# Antibody substitutions at the surface of an FHA domain

The target is a chordate FHA domain-containing protein, possibly a single domain of it. The site is a patch of strands and loops mixing charged, polar and hydrophobic side chains.

Target sequence: MKGYLKTTGWVFKLQAETTTVGTHRDCDLCLQNGGVEEHHALIEWSKSEPCFVLSDLNSAHGTYVNDCRIHNAAVRLTPGDELHFGYGGSTYQLAVESPSMSDIIYKLSICV

Starting antibody Fv: VH: QVQLVQSGAELKKPGSSVKVSCKASGYSFTVYSINWVKQAPGQGLEWIGRIFPYNGETHYNQDFKDKATLTVDKSTNTAYMELSSLRSEDTAVYYCARNHKGGGLDWGQGTLVTVSS VL: DIQMTQSPSTLSASVGDRVTITCKASENIDFFVSWYQQKPGKAPKLLIYGADSLHTGVPSRFSGSGSGTDFTLTISSLQPDDFATYYCGQYDNYDRTFGQGTKVEVK

Predicted structure:
């Protein structure tokens, strides 16, 4: 399976297993914007659905899918869904097809 | 400091079972998968499967789906692998390994399982 | 499943040599390759993740490169501590697979 989070200026490749989101330096997507917990959210591939699933880890300021807050819950993601975490950060769009290699900066792990 | 400490060596007879433990410390146990890897004597590395402690979800190498069972105990930060119906070809060192950020593996010290007829 | 083929299987080298080990994937795996060092009786040790990212504490003489199907681990100047077996591993698919290993031994 393939999954990407697209944002302005770069693309983040989702792992085949769990992608961690939070302020902790060991998170795969390390976010520095406001309202982000140390371990804030998880994005994982669910074999049984099949799809990517976003789980909020009981965050105080929220995990959002298409501007709708998910609170301490897991939701199925659809290509094109827009995600954001806490407040004041970037919006990430789920894509399932690879962007052009010549136009995209790939990130394994990033802190923004 | 991340540590994975595995249970001690096992000497088993064919047809029996064994349960290897892997106690984790130094990180948030529930948010990182635990992988298990077999290394038979003088051989390379063979992935058995992984378990995600947050929800207990497992993924197995098809070659091991009827051999290995992976579980976790979140209250003790411990992962387990049970091998059933042991045969001589199950003799190996078995490793647990945590996903490092970016997807590399941090390994436990290994557990030698010897199956002797 | 994705097969990883390492070359060479065994490599004889002297201290100070530049050592190159290659790994070829049976299909495009982007950059999802890790490299491990293993000494006899010890667990594998992570060197490189994401094809070219050096794990914390690994000496800078180790480097990784490649994308797609062809990947390389390079030791710029071999040291006595570097005689070991090296493995590549892929993690682009939810099943992990490893190369068969490359033993680097004293010439």
């Amino acid at each position: 399976m393939k999954g990407y989070l697209k944002t302005t200026g770069w693309v983040f490749k989702l792992q085949a297993e769990t992608t961690t989101v939070g302020t902790h330096r060991d998170c795969d997507l390390c976010l520095q914007n406001g309202g982000v917990e140390e371990h804030h959210a998880l994005i994982e591939w669910s074999k049984s659905e099949p799809c990517f699933v976003l789980s909020d880890l009981n965050s105080a300021h929220g995990t959002y899918v298409n501007d709708c807050r998910i609170h301490n819950a897991a939701v199925r993601l659809t290509p094109g869904d827009e995600l954001h975490f806490g407040y004041g950060g970037s919006t990430y769009q789920l894509a399932v097809e690879s962007p052009s290699m010549s136009d995209i900066i790939y990130k394994l792990s990033i802190c923004v | 400091q991340v540590q994975l400490v595995q249970s001690g060596a096992e000497l088993k007879k064919p047809g029996s079972s064994v349960k290897v433990s892997c106690k984790a410390s130094g990180y948030s146990f529930t948010v990182y998968s635990i992988n298990w890897v077999k290394q038979a004597p003088g051989q390379g590395l063979e992935w058995i499967g992984r378990i995600f402690p947050y929800n207990g979800e497992t993924h197995y190498n098809q070659d091991f789906k009827d051999k290995a069972t992976l579980t976790v105990d979140k209250s003790t930060n411990t992962a387990y692998m049970e091998l059933s119906s042991l045969r001589s070809e199950d003799t190996a060192v078995y490793y647990c390994a945590r996903n490092h950020k970016g997807g590399g593996l941090d390994w436990g010290q290994g557990t030698l399982v010897t199956v002797s007829s | 499943d994705i097969q990883m083929t390492q070359s060479p299987s065994t490599l004889s080298a002297s201290v100070g040599d530049r050592v190159t080990i290659t790994c070829k994937a049976s299909e495009n795996i982007d950059f999802f390759v890790s490299w491990y060092q293993q000494k006899p009786g010890k667990a594998p040790k992570l060197l490189i993740y994401g094809a070219d990212s050096l794990h914390t504490g690994v000496p800078s003489r180790f480097s990784g490169s490649g994308s797609g199907t062809d990947f390389t681990l390079t030791i710029s100047s071999l040291q006595p501590d570097d005689f070991a077996t090296y493995y590549c591993g892929q993690y682009d698919n939810y099943d992990r697979t490893f190369g068969q290993g490359t033993k680097v031994e004293v010439k």

Numbering runs sequentially along each chain. Antibody residues carry VH or VL, and all others belong to the target. At the start, VH faces E17, the D26 loop and the strand bearing L42, while VL lies over K13 and L108.

Every structure and outcome here is computed, with no assay behind it. Each trial builds on the best design so far and is compared with it.

## Trial 1: VH N99R

VH N99R is predicted to improve binding. The CDR-H3 asparagine only hydrogen-bonds to E17. Arginine forms salt bridges with E17 and D28 and hydrogen-bonds to Q15 and the T18 backbone, while VH S33 also picks up E17. A long, positive side chain seems well suited to spanning these acids, and the substitution is carried forward.

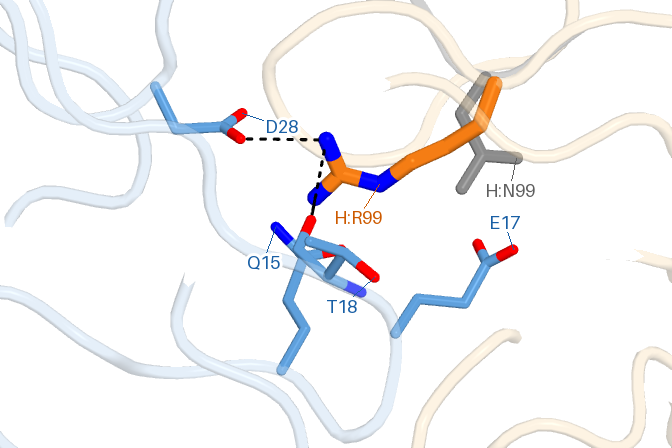
VH N99R beside Q15, E17, T18 and D28, with the old side chain gray, the new one orange and target residues blue. In every panel, a dashed line is a polar contact in that particular model; the text counts only contacts that most of the models share.

## Trial 2: VH R99S

With VH R99S, predicted binding is weaker. Serine keeps a hydrogen bond to E17 but gives up the salt bridges and the links to Q15 and T18. Like asparagine, it probably lacks the reach and charge this spot favors, so arginine stays.

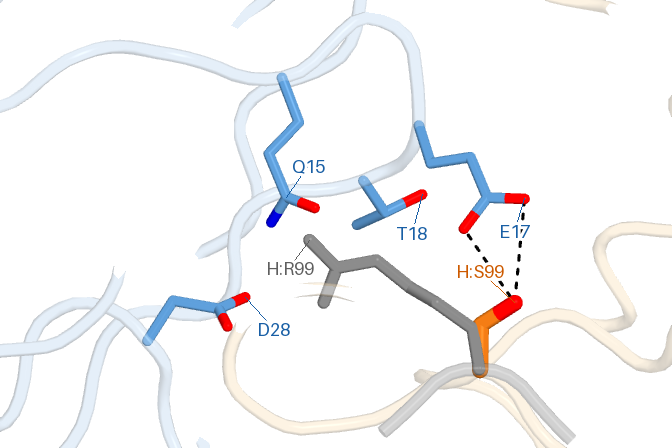
VH R99S with Q15, E17, T18 and D28.

## Trial 3: VL N93R

VL N93R is predicted to impair binding and is dropped. The CDR-L3 asparagine only grazes A16, whereas arginine brings a positive charge near K2. Neighboring VL Y94 also loses its hold on E17 and the A16 backbone. Repulsion may contribute, as may a disturbed loop.

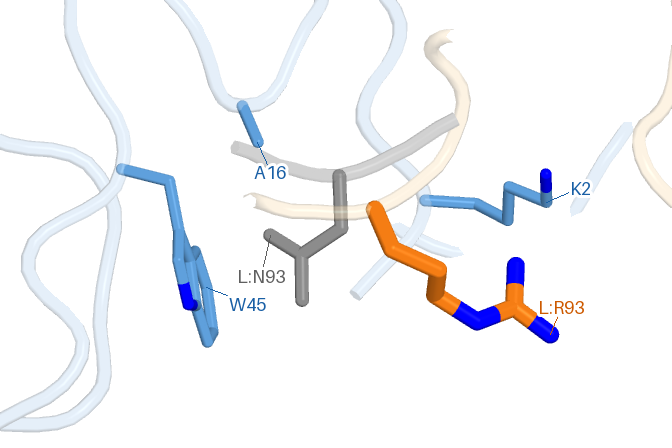
VL N93R with K2, A16 and W45.

## Trial 4: VL N93S

Predicted binding is weaker with VL N93S, so asparagine remains. Serine brushes A16 much as before, but VL D92 loses its salt bridge with K2 and VL Y94 its bond to the A16 backbone. Since serine is neutral, charge cannot be the whole story here. Asparagine may help shape the loop.

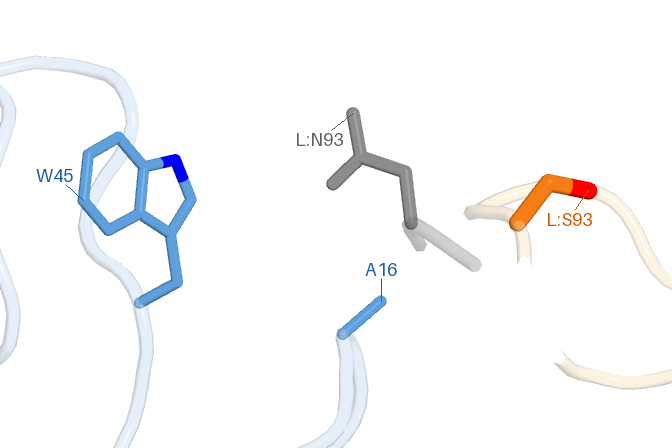
VL N93S with A16 and W45.

## Trial 5: VH G103Y / VL D30S

Together, VH G103Y / VL D30S leave predicted binding about the same. In CDR-H3, tyrosine packs against Q15 and E17 and bonds to the T18 backbone, where glycine hardly reaches the target. In CDR-L1, serine trades aspartate's salt bridge with K13 for a hydrogen bond and loses Y4. Gains and losses may cancel, and neither substitution is kept.

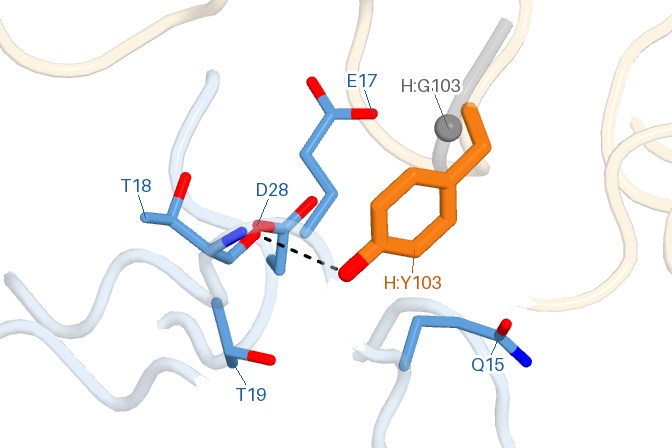
VH G103Y with Q15, E17, T18, T19 and D28.

## Trial 6: VH K101L

VH K101L gives weaker predicted binding. The CDR-H3 lysine lies against D26 and hydrogen-bonds to the R25 backbone, while leucine rests on D28 and S109 instead. A hydrocarbon side chain is probably a poor partner for this acidic loop, and lysine is retained.

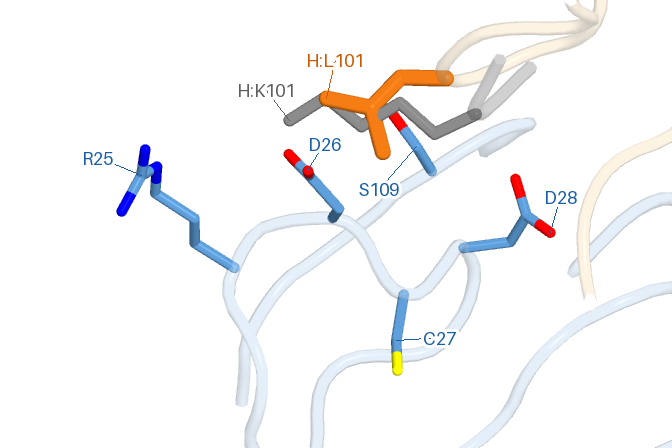
VH K101L with R25, D26, C27, D28 and S109.

## Trial 7: VH S33Y / VH G103K

The pair VH S33Y / VH G103K is predicted to impair binding severely and is discarded. Beforehand, the CDR-H1 serine bonds to E17 and the glycine skims Q15. Afterward, the complex cannot be modelled reliably, so there are no new contacts to interpret. Crowding near E17 is plausible, but either substitution could be responsible.

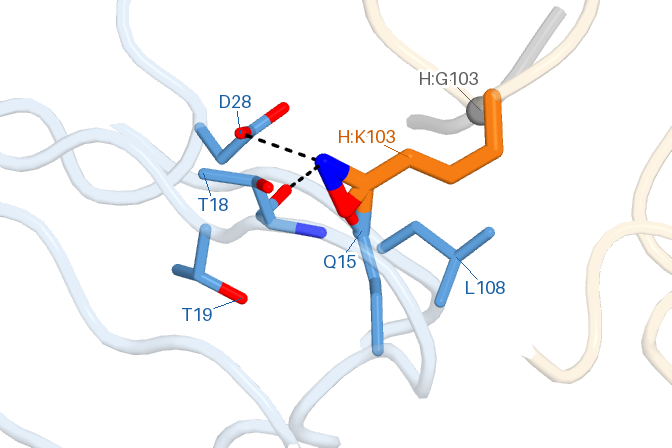
VH G103K with Q15, T18, T19, D28 and L108.

## Trial 8: VH H100S

Predicted binding is essentially unchanged by VH H100S, which is not adopted. Histidine makes only glancing contact with D26, and serine with D28. Elsewhere, VH R50 loses its salt bridges with E17 and E44, while VH N35 and VH N55 gain hydrogen bonds to those acids, perhaps compensating.

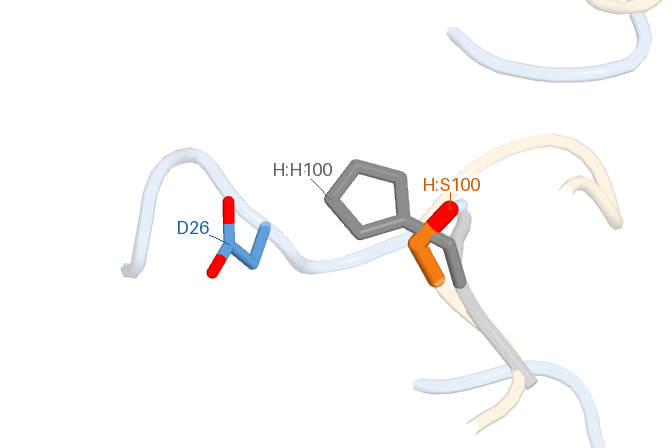
VH H100S beside D26.

## Trial 9: VL Y94M

VL Y94M makes little difference to predicted binding. Tyrosine packs against A16, E17, E44 and W45 and bonds to the backbone of A16 and W45, whereas methionine keeps only the W45 packing. VH R50 and VH R99 also lose their salt bridges with E17, though VH N35 gains a hydrogen bond there. The contacts do not explain why so much loss is tolerated. Tyrosine stays.

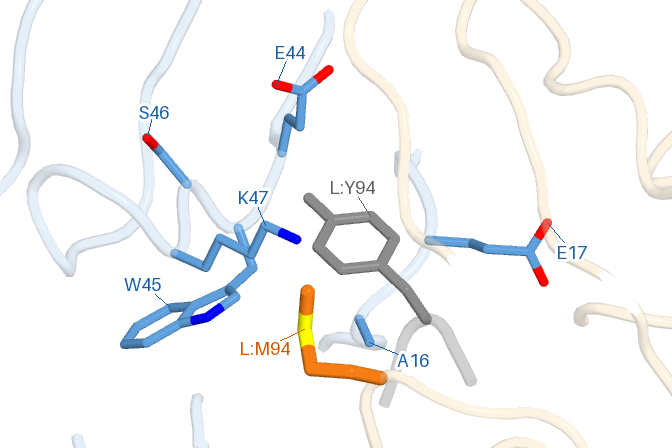
VL Y94M with A16, E17, E44, W45, S46 and K47.

## Trial 10: VL F31D

Predicted binding is stronger with VL F31D. The CDR-L1 phenylalanine packs against K13 and L108, while aspartate forms salt bridges with K2 and K13. Pairing these lysines with an acid appears to be worth more than covering them with a ring.

The pose also shifts: VH S28 settles against H24 and D26, while VH V31 leaves L42 and VH Y32 leaves T20, so the benefit may not be purely local. VL D31 joins VH R99 in the best design so far.

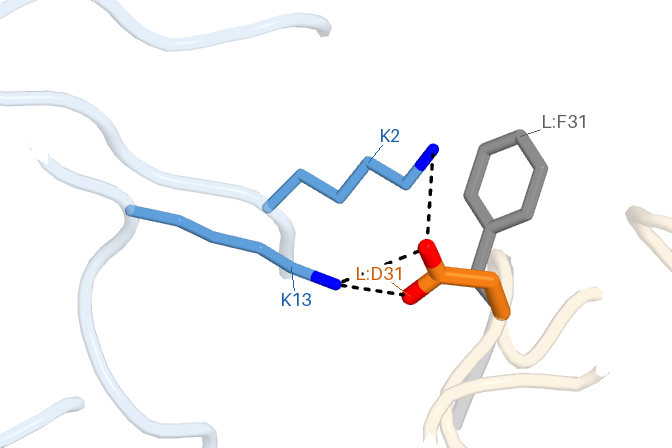
VL F31D with K2 and K13, the old binder laid onto the new pose.

## Trial 11: VH N55F / VH E57H

With VH N55F / VH E57H, predicted binding is much weaker. In CDR-H2, phenylalanine packs on the target's S55, where asparagine has no lasting contact. Histidine hydrogen-bonds to E44, replacing a close approach of like charges. Both look helpful locally, but the pose moves and VH S28 loses H24 and D26, which may outweigh them. The pair is set aside.

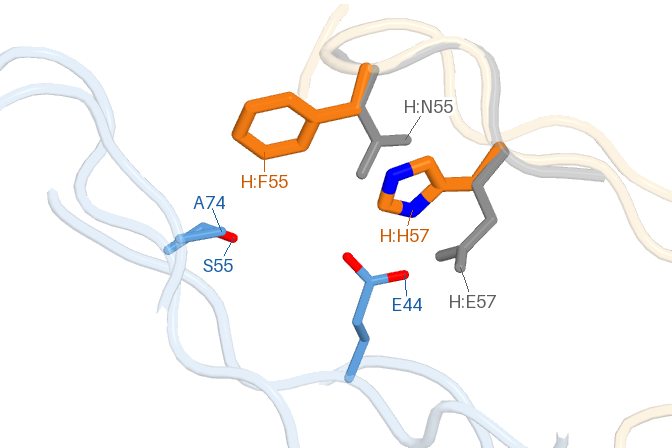
VH N55F / VH E57H with E44, S55 and A74, the old binder laid onto the new pose.

## Trial 12: VH N55F

On its own, VH N55F is predicted to impair binding sharply and is not kept. The ring gains packing against L42 and L57, a seemingly good hydrophobic match, while adjacent VH Y54 loses H39. That loss may matter, but the contacts do not readily account for so large a drop.

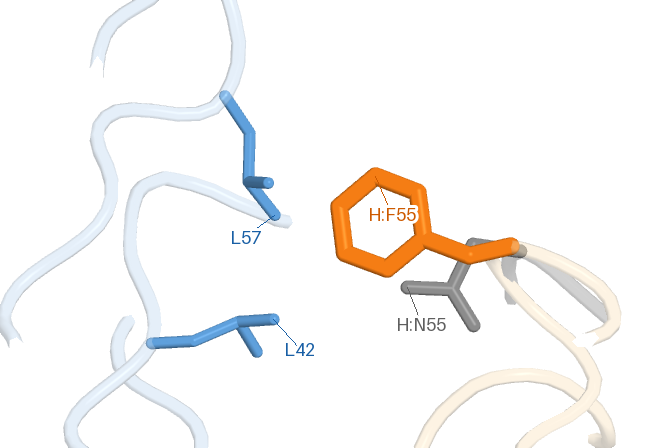
VH N55F with L42 and L57.

## Trial 13: VH F52L

VH F52L makes predicted binding far weaker. The CDR-H2 phenylalanine sits on T18, T20 and L42, whereas leucine only skims T18, L42 and E44. VH Y54 loses H39, and VL Y94 loses E17 and E44. The broad, flat ring likely covers this strand surface better than a smaller, branched side chain, and it stays.

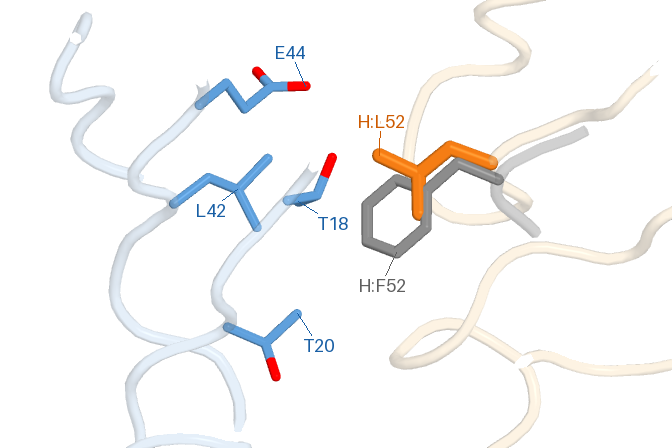
VH F52L with T18, T20, L42 and E44.

## Trial 14: VH S33N

Predicted binding is much weaker with VH S33N, so serine is retained. Asparagine still hydrogen-bonds to E17, but VH R50 and VH R99 lose their salt bridges with it, and VH F52 loses T18. Trial 9 tolerates losing those same bridges, so they may not be the whole cause. This position probably has little room, which would also fit the tyrosine in trial 7.

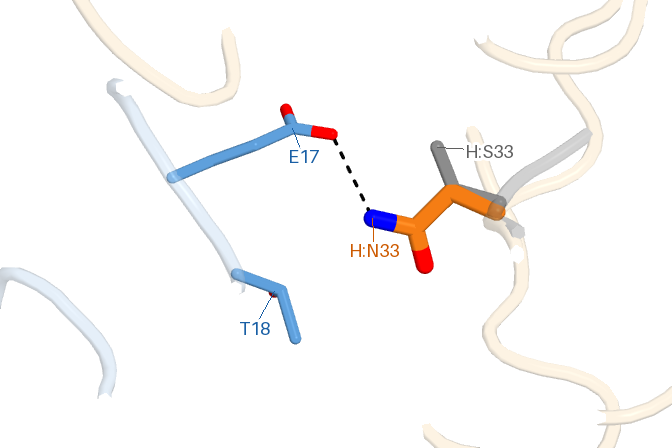
VH S33N with E17 and T18.

## Trial 15: VH E57H

VH E57H alone is predicted to impair binding. It removes the negative charge near E44, but histidine finds no stable partner, and VL Y94 gains a bond to the W45 backbone. Nothing in these contacts explains the decline. Glutamate remains despite its awkward-looking neighbor.

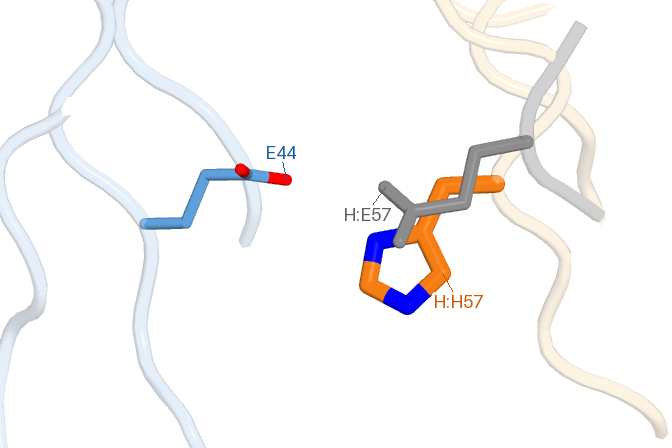
VH E57H beside E44.

## Trial 16: VL V33L / VL N93T

VL V33L / VL N93T yields far weaker predicted binding, and neither is carried forward. Valine and leucine both lack persistent target contact. Asparagine, which in this pose bonds to the W45 backbone, gives way to a threonine that just grazes K47. Across the interface, VH S33 and VH R99 lose their polar links to E17. Altered loop shapes could be the cause, but the two effects cannot be separated.

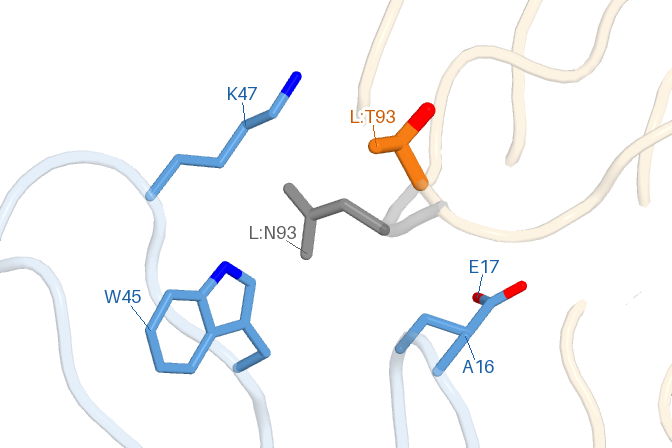
VL N93T with A16, E17, W45 and K47.

## Trial 17: VH S28D / VH N55F

The pair VH S28D / VH N55F is predicted to improve binding, and both are kept. In CDR-H1, aspartate preserves serine's packing on H24 and D26 and its backbone hydrogen bond to D26, and adds a hydrogen bond to H39. Phenylalanine again packs on L42 and L57.

The only sequence difference from trial 12 is VH S28D, so that substitution reverses the outcome, perhaps by securing H39. It is never tried alone, leaving open whether VH F55 helps or is merely tolerated.

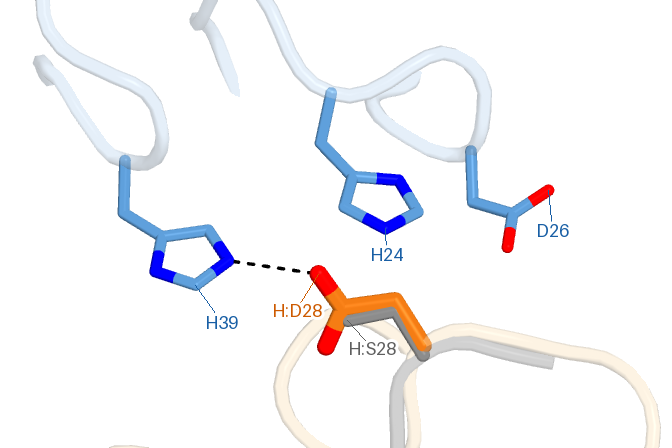
VH S28D with H24, D26 and H39.

## The resulting design

The best design overall carries VH S28D / VH N55F / VH N99R / VL F31D. Its predicted binding is far stronger than the starting antibody's, and its interface is modelled with confidence.

Final sequence: VH: QVQLVQSGAELKKPGSSVKVSCKASGYDFTVYSINWVKQAPGQGLEWIGRIFPYFGETHYNQDFKDKATLTVDKSTNTAYMELSSLRSEDTAVYYCARRHKGGGLDWGQGTLVTVSS VL: DIQMTQSPSTLSASVGDRVTITCKASENIDDFVSWYQQKPGKAPKLLIYGADSLHTGVPSRFSGSGSGTDFTLTISSLQPDDFATYYCGQYDNYDRTFGQGTKVEVK

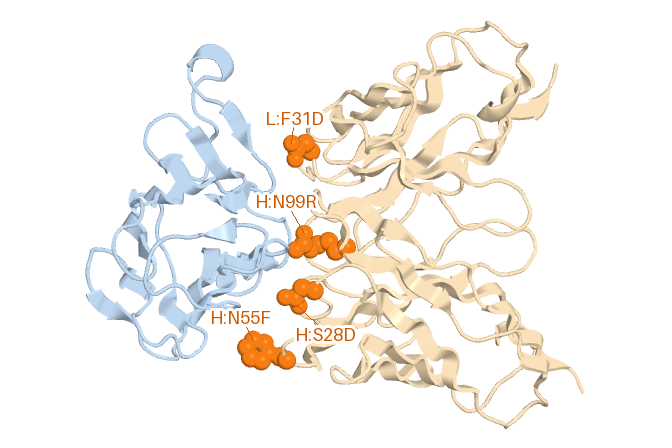
The whole final complex, target pale blue and binder pale orange, with side chains that differ from the start as orange spheres.

## What this target wants from a binder

The predictions favor complementary charge in two places: arginine at VH 99 to span E17 and D28, and aspartate at VL 31 to meet K2 and K13. They also favor a small serine at VH 33 beside E17, and an aromatic ring at VH 52 over T18, T20 and L42. Phenylalanine at VH 55 is favored only in the company of VH D28, which bonds to H39.

The changes to avoid, by these predictions, are shortening VH R99, enlarging VH S33, putting leucine at VH 52 or VH 101, and replacing VL N93. Swapping VH E57 for histidine is also disfavored, even though it removes an apparent repulsion. VH H100 and VL Y94 look more forgiving, although each is probed with just one alternative.